# Nanobody substitutions at the surface of a Lon proteolytic domain

The target was the proteolytic domain of Lon, an ATP-dependent protease, from Halothermothrix orenii. The site combined several helices, the loops leaving them and a neighbouring patch of strands.

Target sequence: KDRVGVATGMAYTQTGGDILDIEVAVVPGKGKLTLTGSLGDVMKESARAALSYIRSKQEELGLSDNFHEEYDLHVHVPKGATPKDGPSAGITIASAIASALTGQPVKGKYAMTGEVTLRGRVLPVGGIKTKIMAARRAGLKDIIMPEENKKDFEEIPVKIKKDIRVNFVNHMDQVLDLILGG

Starting nanobody: QVQLQESGGGLVQPGSSLRLSCAASGFSFKYFVMHWVRQAPGKGPEWVSIISANGGDTNYATSVKGRFSISRDNPSKTLYLQMNSLRPEDSAVYYCARSKSYYDKNFRPVYILDYRGQGTQVTVSS

Co-folded model of the target and the binder:
């Protein structure tokens, strides 16, 4: 289901692969970023990089000049009893932020993973096989992952890859085109 | 550099249909909520319709609901307004308009128009 401010990530945790819906809400404030869900320091920095990238796209996304001055963003990663860390939710966080700020839903068919840099480059991540298996168990067949992880995907047995459609990306602009584009 | 060019207006009889088009350039059309606004002579502007960036959500002014249909084609960067069962009171210059996204104090999305085209005239008379 397409939802505003919610993007679906593929996670690799201590208990194996899982699907995480990252939630972003816009609330009154003075431009602060609030992060909840038992996040480690690396994931917190990834969220800040994602926000910085989205700020750099303000005009292109049609965002008002005042969003960073009159609103706070609250990023929540559910399942707070399970500690979460690492950079691989970067593109997922950026997608949810863009959706929340524009008021436009993320296409709910996508599950994604990838690290995002300040300039929007999408970097490779670990745990591709386990992430694909988690997406498959959740019935998600449309995948966005880093181009540099193509070799990792190719090494997965054909049985596990059946009916999986992968969009390989190297830039967050490509992710936004997929999830928000018409 | 933002350009919006409306076309498809004309002189028609009551009960007729017209399809307006708006060609957009100079911005990332697919990311913007788009609108139609009209202005009759001697009157203020009247909002007509809104469509979400992906085309999935639409809404209409009460005066046109059920008769008008807004749509978009993002690959061709084109916005449309299908106008059916036209009435003399629909006579106006019709403008294609772009907006920026805001949240009001109740956290509802609000769209503030920032650019419009030159307009296309629709005249409904016998």
């Amino acid at each position: 289901k397409d939802r505003v401010g919610v993007a679906t990530g593929m996670a690799y945790t201590q208990t194996g692969g899982d699907i995480l819906d990252i939630e972003v809400a816009v609330v009154p404030g003075k431009g602060k970023l609030t992060l909840t869900g038992s996040l480690g320091d690396v994931m917190k920095e990834s969220a800040r990089a994602a926000l910085s990238y989205i700020r750099s796209k303000q005009e292109e996304l049609g965002l008002s000049d005042n969003f960073h001055e009159e609103y706070d963003l609250h990023v929540h990663v559910p399942k707070g009893a399970t500690p979460k860390d690492g950079p691989s939710a970067g593109i997922t966080i950026a997608s949810a932020i863009a959706s929340a700020l524009t008021g436009q839903p993320v296409k709910g068919k996508y599950a994604m993973t990838g690290e995002v840099t300040l300039r929007g480059r999408v970097l490779p991540v670990g745990g591709i096989k386990t992430k694909i298996m988690a997406a498959r168990r959740a019935g998600l067949k449309d995948i966005i992952m880093p181009e540099e992880n193509k070799k990792d995907f190719e090494e997965i047995p054909v049985k596990i890859k059946k009916d999986i459609r992968v969009n390989f990306v190297n830039h967050m602009d490509q992710v936004l085109d997929l999830i928000l584009g018409g | 550099q933002v350009q919006l060019q409306e076309s498809g207006g004309g002189l028609v009889q009551p009960g007729s249909s017209l399809r307006l088009s708006c060609a957009a350039s100079g911005f990332s059309f697919k990311y913007f909520v788009m609108h139609w606004v009209r202005q009759a002579p001697g009157k203020g502007p009247e909002w007509v319709s809104i469509i979400s960036a992906n085309g999935g959500d639409t809404n209409y002014a009460t005066s046109v609901k059920g008769r008008f249909s807004i749509s978009r084609d993002n690959p061709s960067k084109t916005l449309y307004l299908q106008m059916n069962s036209l009435r003399p009171e629909d006579s106006a210059v019709y403008y294609c308009a772009r907006s920026k996204s805001y949240y009001d104090k109740n956290f509802r999305p609000v769209y503030i128009l920032d650019y419009r085209g030159q307009g296309t005239q629709v005249t409904v008379s016998s």

All structures and outcomes here were computed predictions, and none was measured. Residues are numbered sequentially along each chain, without an antibody scheme. Each variant was built on the best design so far, called the incumbent, and compared with it.

## CDR3 along the target's loops and strands

The first substitution was Lys100→Thr. The binder's lysine lay against target Gly62 and formed a salt bridge with Asp65. The change left the predicted hold on the target far looser than in the starting design. No reliable pose emerged, so it could only be inferred that a long, positive side chain suited this acidic neighbourhood.

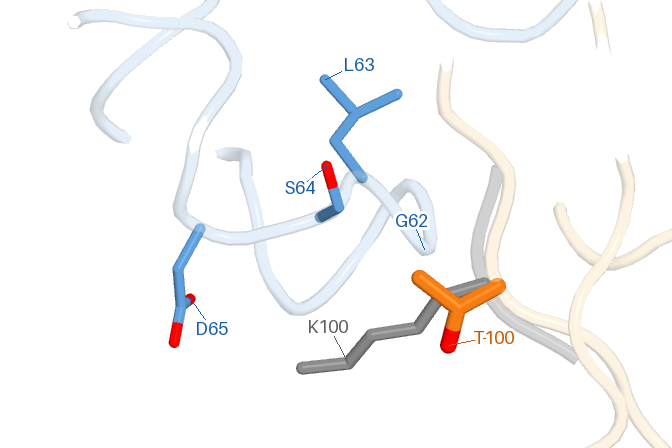
Lys100→Thr, with the old side chain in gray, the new one in orange and target Gly62, Leu63, Ser64 and Asp65 in blue. These views use one predicted model apiece and draw its polar contacts as dashes; the description keeps to bonds found in a majority of the models.

Ser101→Asp altered a residue that hydrogen-bonded, backbone to backbone, with target Gly62 and Ser64, while also touching Thr102 and bonding to its backbone. With aspartate included, the binder was predicted to underperform the incumbent badly. The complex could not be modelled with confidence, but a carboxylate would plausibly sit poorly beside backbone carbonyls.

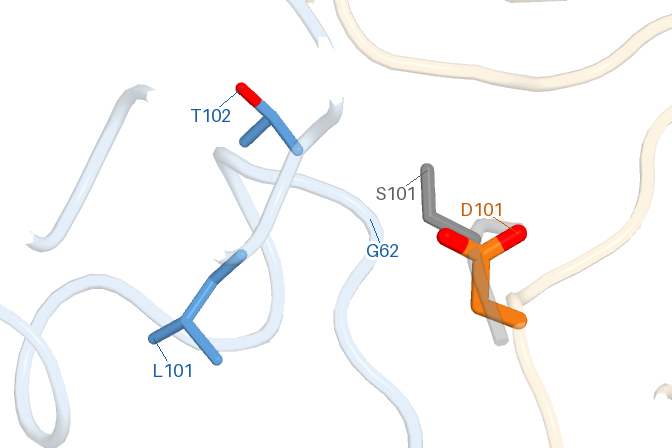
Ser101→Asp beside target Gly62, Leu101 and Thr102.

Phe107→Val removed a ring that rested on target Val27 and Pro28. Against the incumbent, predicted binding was essentially unchanged, and the substitution was not kept. Valine touched the same residues plus Val26, suggesting that a smaller hydrophobic group could also cover this patch.

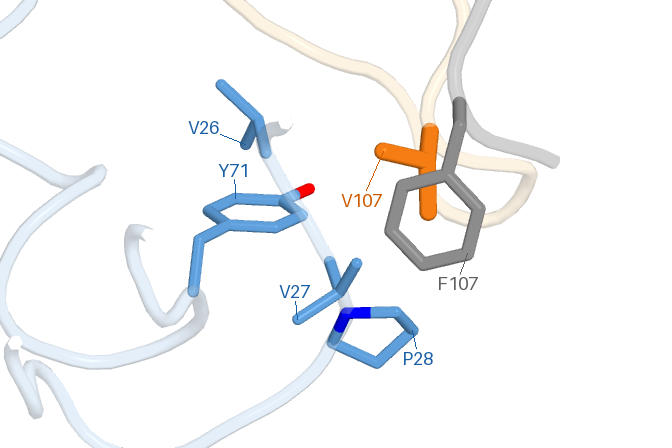
Phe107→Val with target Val26, Val27, Pro28 and Tyr71.

## CDR2 and CDR1 beside the helices

Ala53→Asn changed a CDR2 residue that only grazed target Gln104. Set against the incumbent, the variant was indistinguishable in computed binding, so alanine stayed. Asparagine lay against Gln104, bonded to it through its own backbone and also hydrogen-bonded to the backbone of target Leu180. Binder Tyr31 meanwhile lost its backbone bond to Gln104, which may have offset the gains.

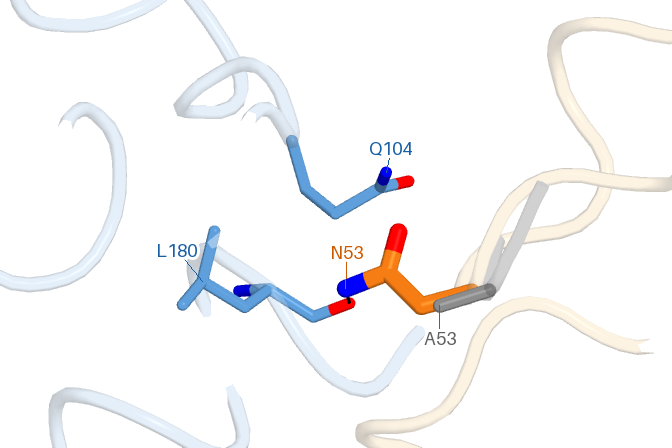
Ala53→Asn near target Gln104 and Leu180.

Lys30→Arg replaced the CDR1 partner in a salt bridge with target Asp177. The modelled hold stayed about as it was, and lysine was retained. Arginine made the same bridge, so either positive side chain seemed to serve. Elsewhere, binder Tyr103 lost touch with target Leu101.

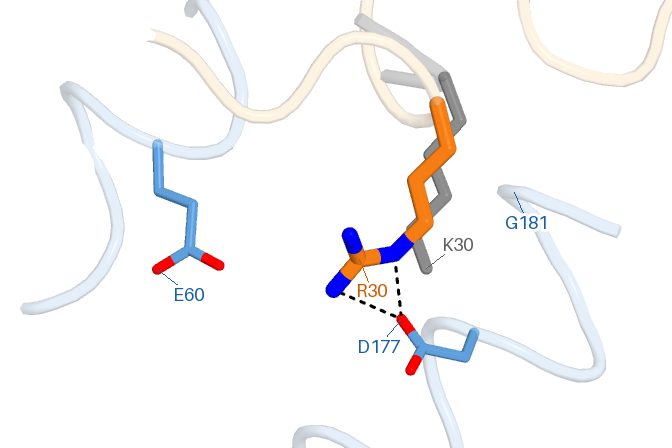
Lys30→Arg with target Glu60, Asp177 and Gly181.

Ser28→Asn enlarged a residue that touched and hydrogen-bonded to target Glu60. As long as it carried asparagine, the binder was expected to trail the incumbent. The pose was too uncertain to read, though the short hydroxyl may have fitted beside the glutamate better than an amide.

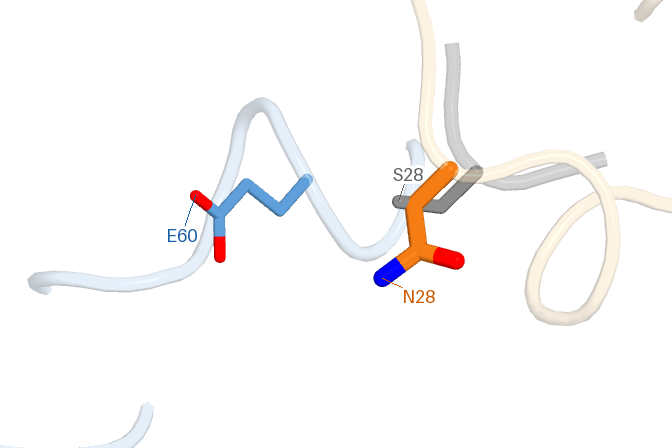
Ser28→Asn next to target Glu60.

## CDR3 around target Thr102 and Tyr71

Pro109→Leu changed a position with no consistent target contact. It was predicted to make a far better binder and became the incumbent. Leucine settled against target Gly103, where the lack of a side chain leaves backbone accessible. Binder Ser101 switched a hydrogen bond from the backbone of target Thr102 to that of Leu101, while binder Ser28 lost its bond to Glu60 and Tyr103 its contact with Leu101. The gain may have come from the new packing, from freeing the loop of proline's constraint, or both.

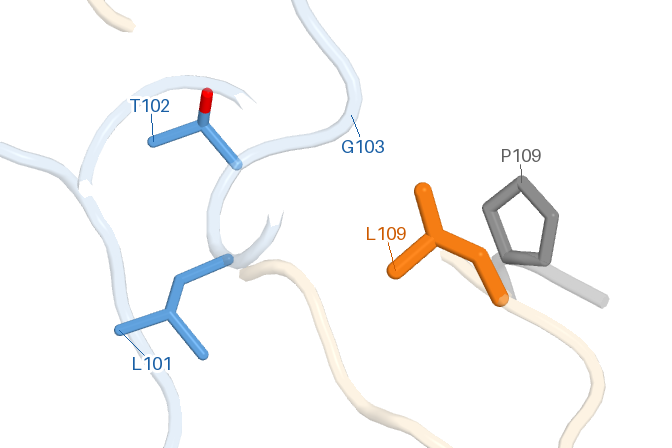
Pro109→Leu with target Leu101, Thr102 and Gly103.

On the Leu109 background, Ser101→Leu removed the hydroxyl now bonded to the backbone of target Leu101, at a position still engaging Gly62, Ser64 and Thr102. Compared with the incumbent, computed binding was far inferior. No dependable pose was obtained, but a branched hydrocarbon could not replace that hydrogen bond and may have crowded the site.

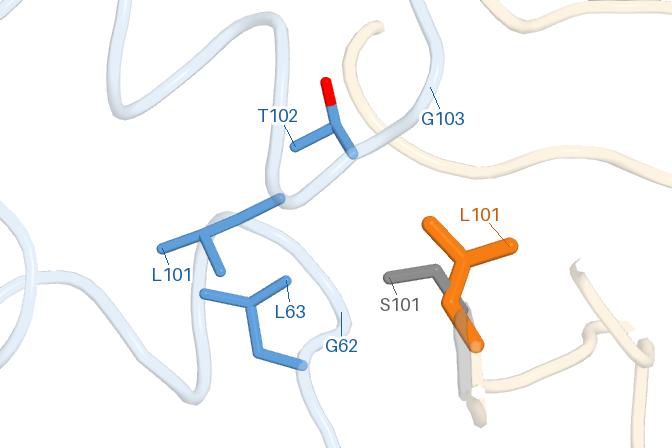
Binder Ser101→Leu among target Gly62, Leu63, Leu101, Thr102 and Gly103.

Tyr111→Asn shortened a side chain that hydrogen-bonded to target Gln104 and the backbone of Thr102. It left the predicted grip much looser. Asparagine made no lasting contact, and binder Ser101 lost its bond to target Leu101, although Ser28 regained its bond to Glu60. Polarity without tyrosine's reach was apparently insufficient.

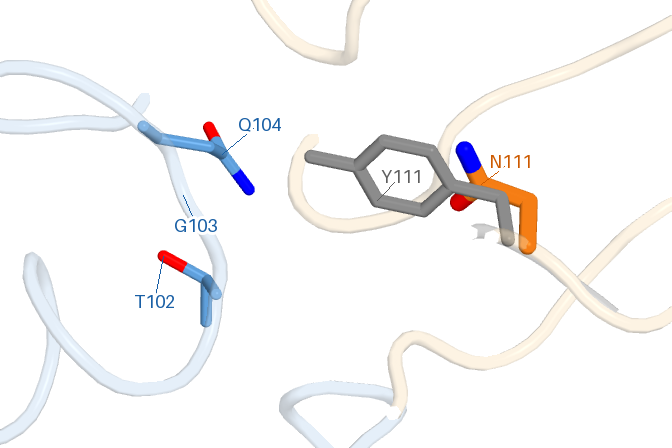
Tyr111→Asn facing target Thr102, Gly103 and Gln104.

Lys105→His involved a residue with no regular partner on the target. With histidine in place, the binder tracked the incumbent closely in the predictions, and the change was not carried forward. Histidine merely brushed target Glu70, as might be expected at the rim of an interface.

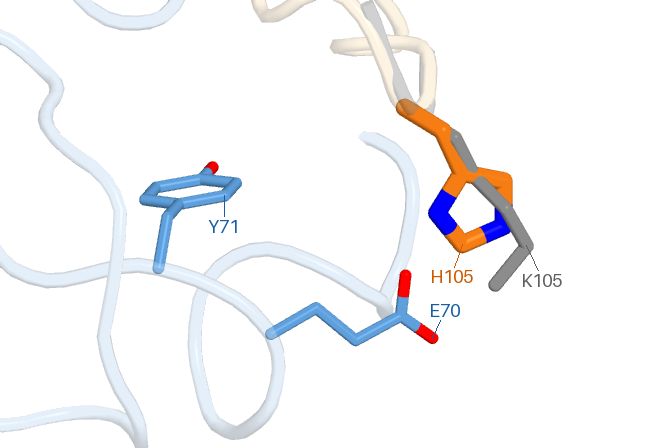
Lys105→His near target Glu70 and Tyr71.

Tyr103→Pro replaced a residue that lay against target Val26 and Tyr71, bonding through its backbone to Tyr71 and through its hydroxyl to the backbone of Ala100. The result was predicted to be a far poorer binder than the incumbent. Proline kept only the packing against Tyr71, while binder Leu109 gained contact with target Thr102. Proline lacks the aromatic ring, the hydroxyl and a backbone NH, and any of these losses could have mattered.

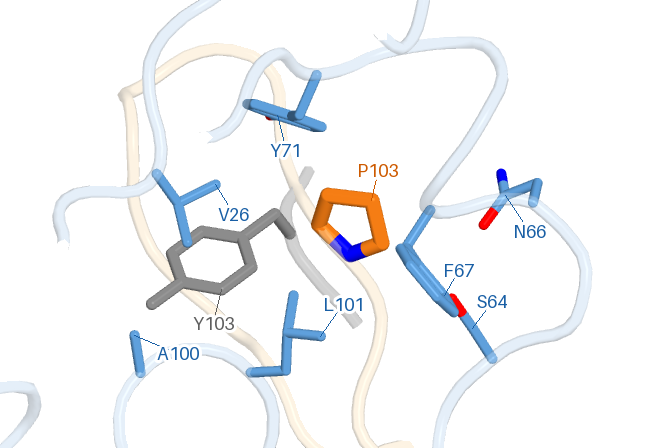
Tyr103→Pro with target residues including Val26, Tyr71, Ala100 and Leu101.

Ser101→Gln put a longer polar group in place of the serine that linked target Gly62 and Ser64 with Leu101 and Thr102. Set against the incumbent, its modelled binding was greatly inferior. The backbone pairing and Thr102 contact survived, but the bond to Leu101 did not. Binder Leu109 also left target Gly103, and Tyr111 lost its bond to Thr102. Glutamine seemed to disturb this part of CDR3, outweighing new contacts from binder Lys30 to target Asp177 and binder Asn54 to target Gly181.

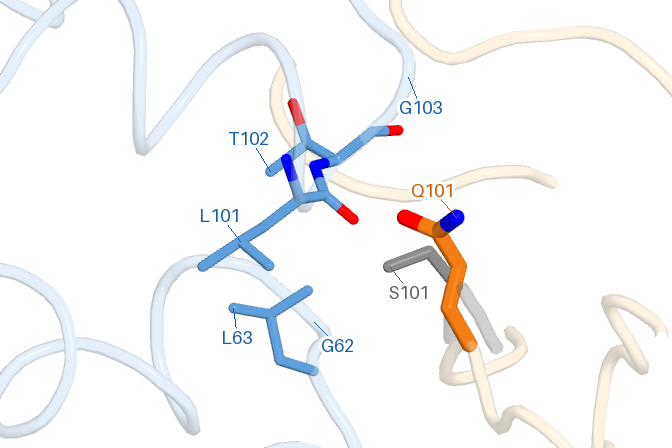
Ser101→Gln among target Gly62, Leu63, Leu101, Thr102 and Gly103.

Lys100→Glu reversed the charge of a residue whose only steady contact in this incumbent was target Gly62. The predicted hold became far looser, and no trustworthy pose was found. Repulsion from target Glu59 and Asp65 was a reasonable guess, although the earlier result with neutral threonine suggested that losing lysine was costly in itself.

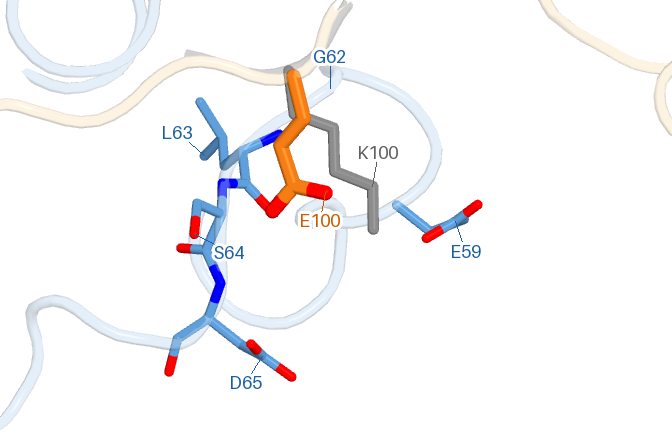
Lys100→Glu laid onto the earlier design's pose, with target Glu59, Gly62 and Asp65.

Asp104→Trp introduced a large ring where aspartate had only skimmed target Tyr71. With tryptophan included, the binder was expected to fall far short of the incumbent. It could not be placed reliably, and the slight original contact did not explain so large a loss. A clash or an altered loop shape was possible.

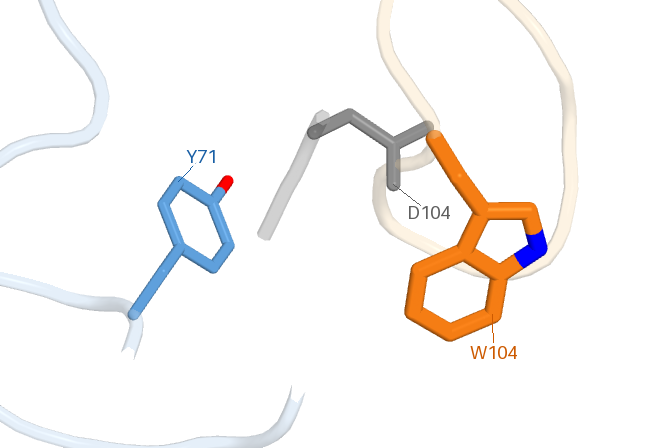
Asp104→Trp laid onto the earlier design's pose, beside target Tyr71.

## CDR1 and CDR3 around target Leu61 and Gly62

Tyr31→Thr shrank a CDR1 residue that nestled against target Leu61, Leu176 and Leu180 and hydrogen-bonded to the backbone of Asp177. Against the incumbent, it was predicted to give a poorer binder. Threonine kept the Leu61 contact, bonded to the backbone of Glu60 and used its own backbone to bond to Gln104. Binder Lys30, Val33 and Asn54 gained contacts with target Asp177, Gln104 and Lys107 respectively, while binder Ala53 left Gln104. These shifts apparently did not replace the ring's coverage of the leucines.

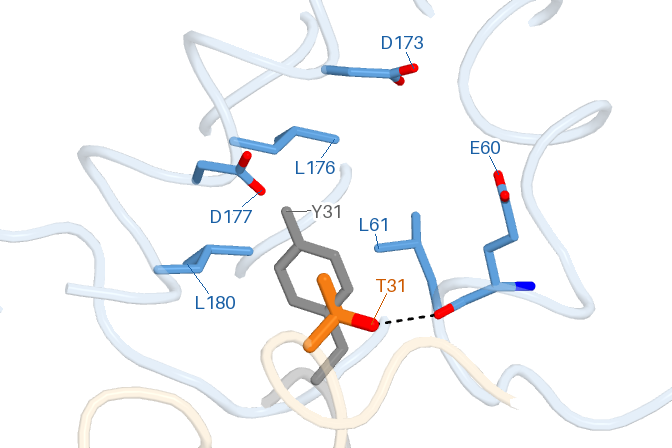
Tyr31→Thr with target Glu60, Leu61, Asp173, Leu176, Asp177 and Leu180.

Phe32→Arg exchanged a ring lying on target Glu60 and Gly62 for a flexible, positive side chain. Its computed binding was superior, and it joined Leu109 in the incumbent. Arginine lay along target Leu61 and Gly62 and hydrogen-bonded to the backbone of Glu59. Binder Ser28 gained contact with Glu60, and Tyr31 touched target Asp177 and bonded to the backbone of Asp173, while Ala53 stopped packing against Gln104. A positive hydrogen-bond donor probably suited this acidic helix end, even without a salt bridge.

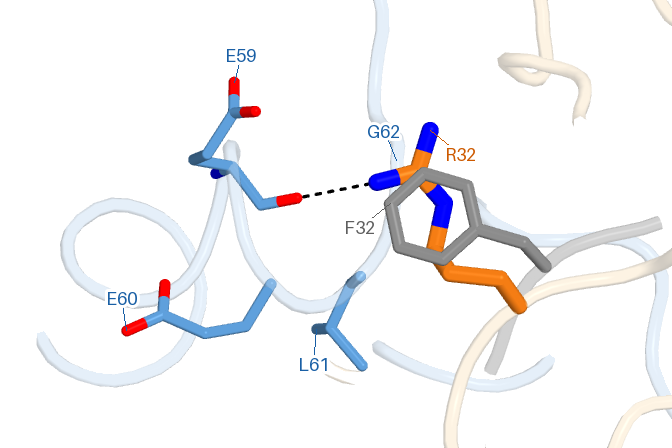
Phe32→Arg beside target Glu59, Glu60, Leu61 and Gly62.

Ser101→Arg was made with Arg32 and Leu109 present, where the serine bonded to target Gly62, Ser64 and Leu101 and touched Thr102. It left the predicted hold looser, so serine stayed. Arginine preserved the backbone pairing, lay against target Leu63 and Thr102, and bonded to the backbones of Leu101 and Thr102, but serine's side-chain bond to Gly62 was gone. CDR1 contacts shifted too, with binder Arg32 leaving target Leu61 and Tyr31 trading the backbone of Asp173 for that of Asp177. Arginine's hydrogen bonds may have partly paid for its bulk, since the penalty was milder than with the other replacements here.

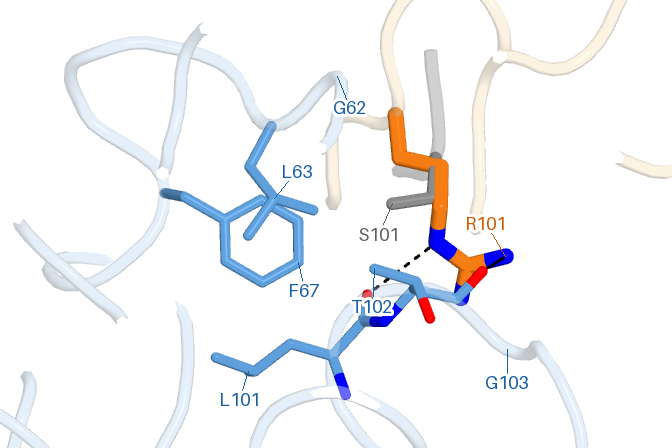
Ser101→Arg among target Gly62, Leu63, Phe67, Leu101, Thr102 and Gly103.

## The interface as a whole

The best design overall was Phe32→Arg + Pro109→Leu, predicted to bind far better than the start and with a confidently modelled interface.

Final sequence: QVQLQESGGGLVQPGSSLRLSCAASGFSFKYRVMHWVRQAPGKGPEWVSIISANGGDTNYATSVKGRFSISRDNPSKTLYLQMNSLRPEDSAVYYCARSKSYYDKNFRLVYILDYRGQGTQVTVSS

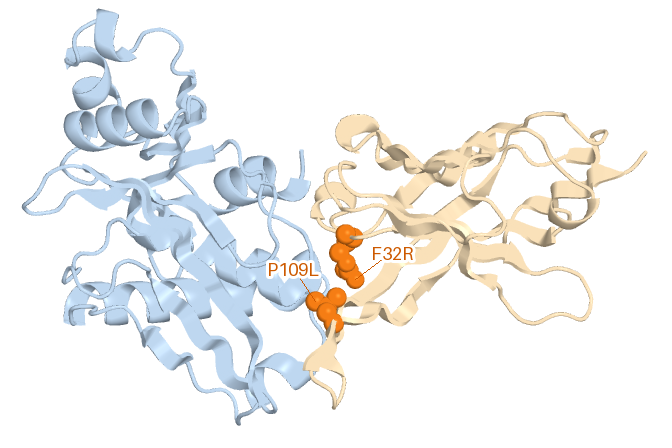
The final complex, with the target pale blue, the binder pale orange and the Phe32→Arg + Pro109→Leu side chains as orange spheres.

The predictions favored a CDR3 that paired its backbone with target Gly62 and Ser64, with a small hydroxyl side chain at binder position 101. Around it they favored positive Lys100, aromatic Tyr103 against target Val26 and Tyr71, hydrophobic Leu109 over target Gly103, and Tyr111 reaching the backbone of target Thr102. In CDR1, they preferred Tyr31 on the target's leucines, arginine at 32 near the acidic helix end and serine at 28.

The models tolerated either lysine or arginine at binder position 30, opposite target Asp177, as well as valine at 107, asparagine at 53 and histidine at 105. They argued against enlarging Ser101, putting negative charge at 100 or 101, or introducing tryptophan at 104. They also disfavored trading Lys100 or the tyrosines at 31, 103 and 111 for the shorter residues tried.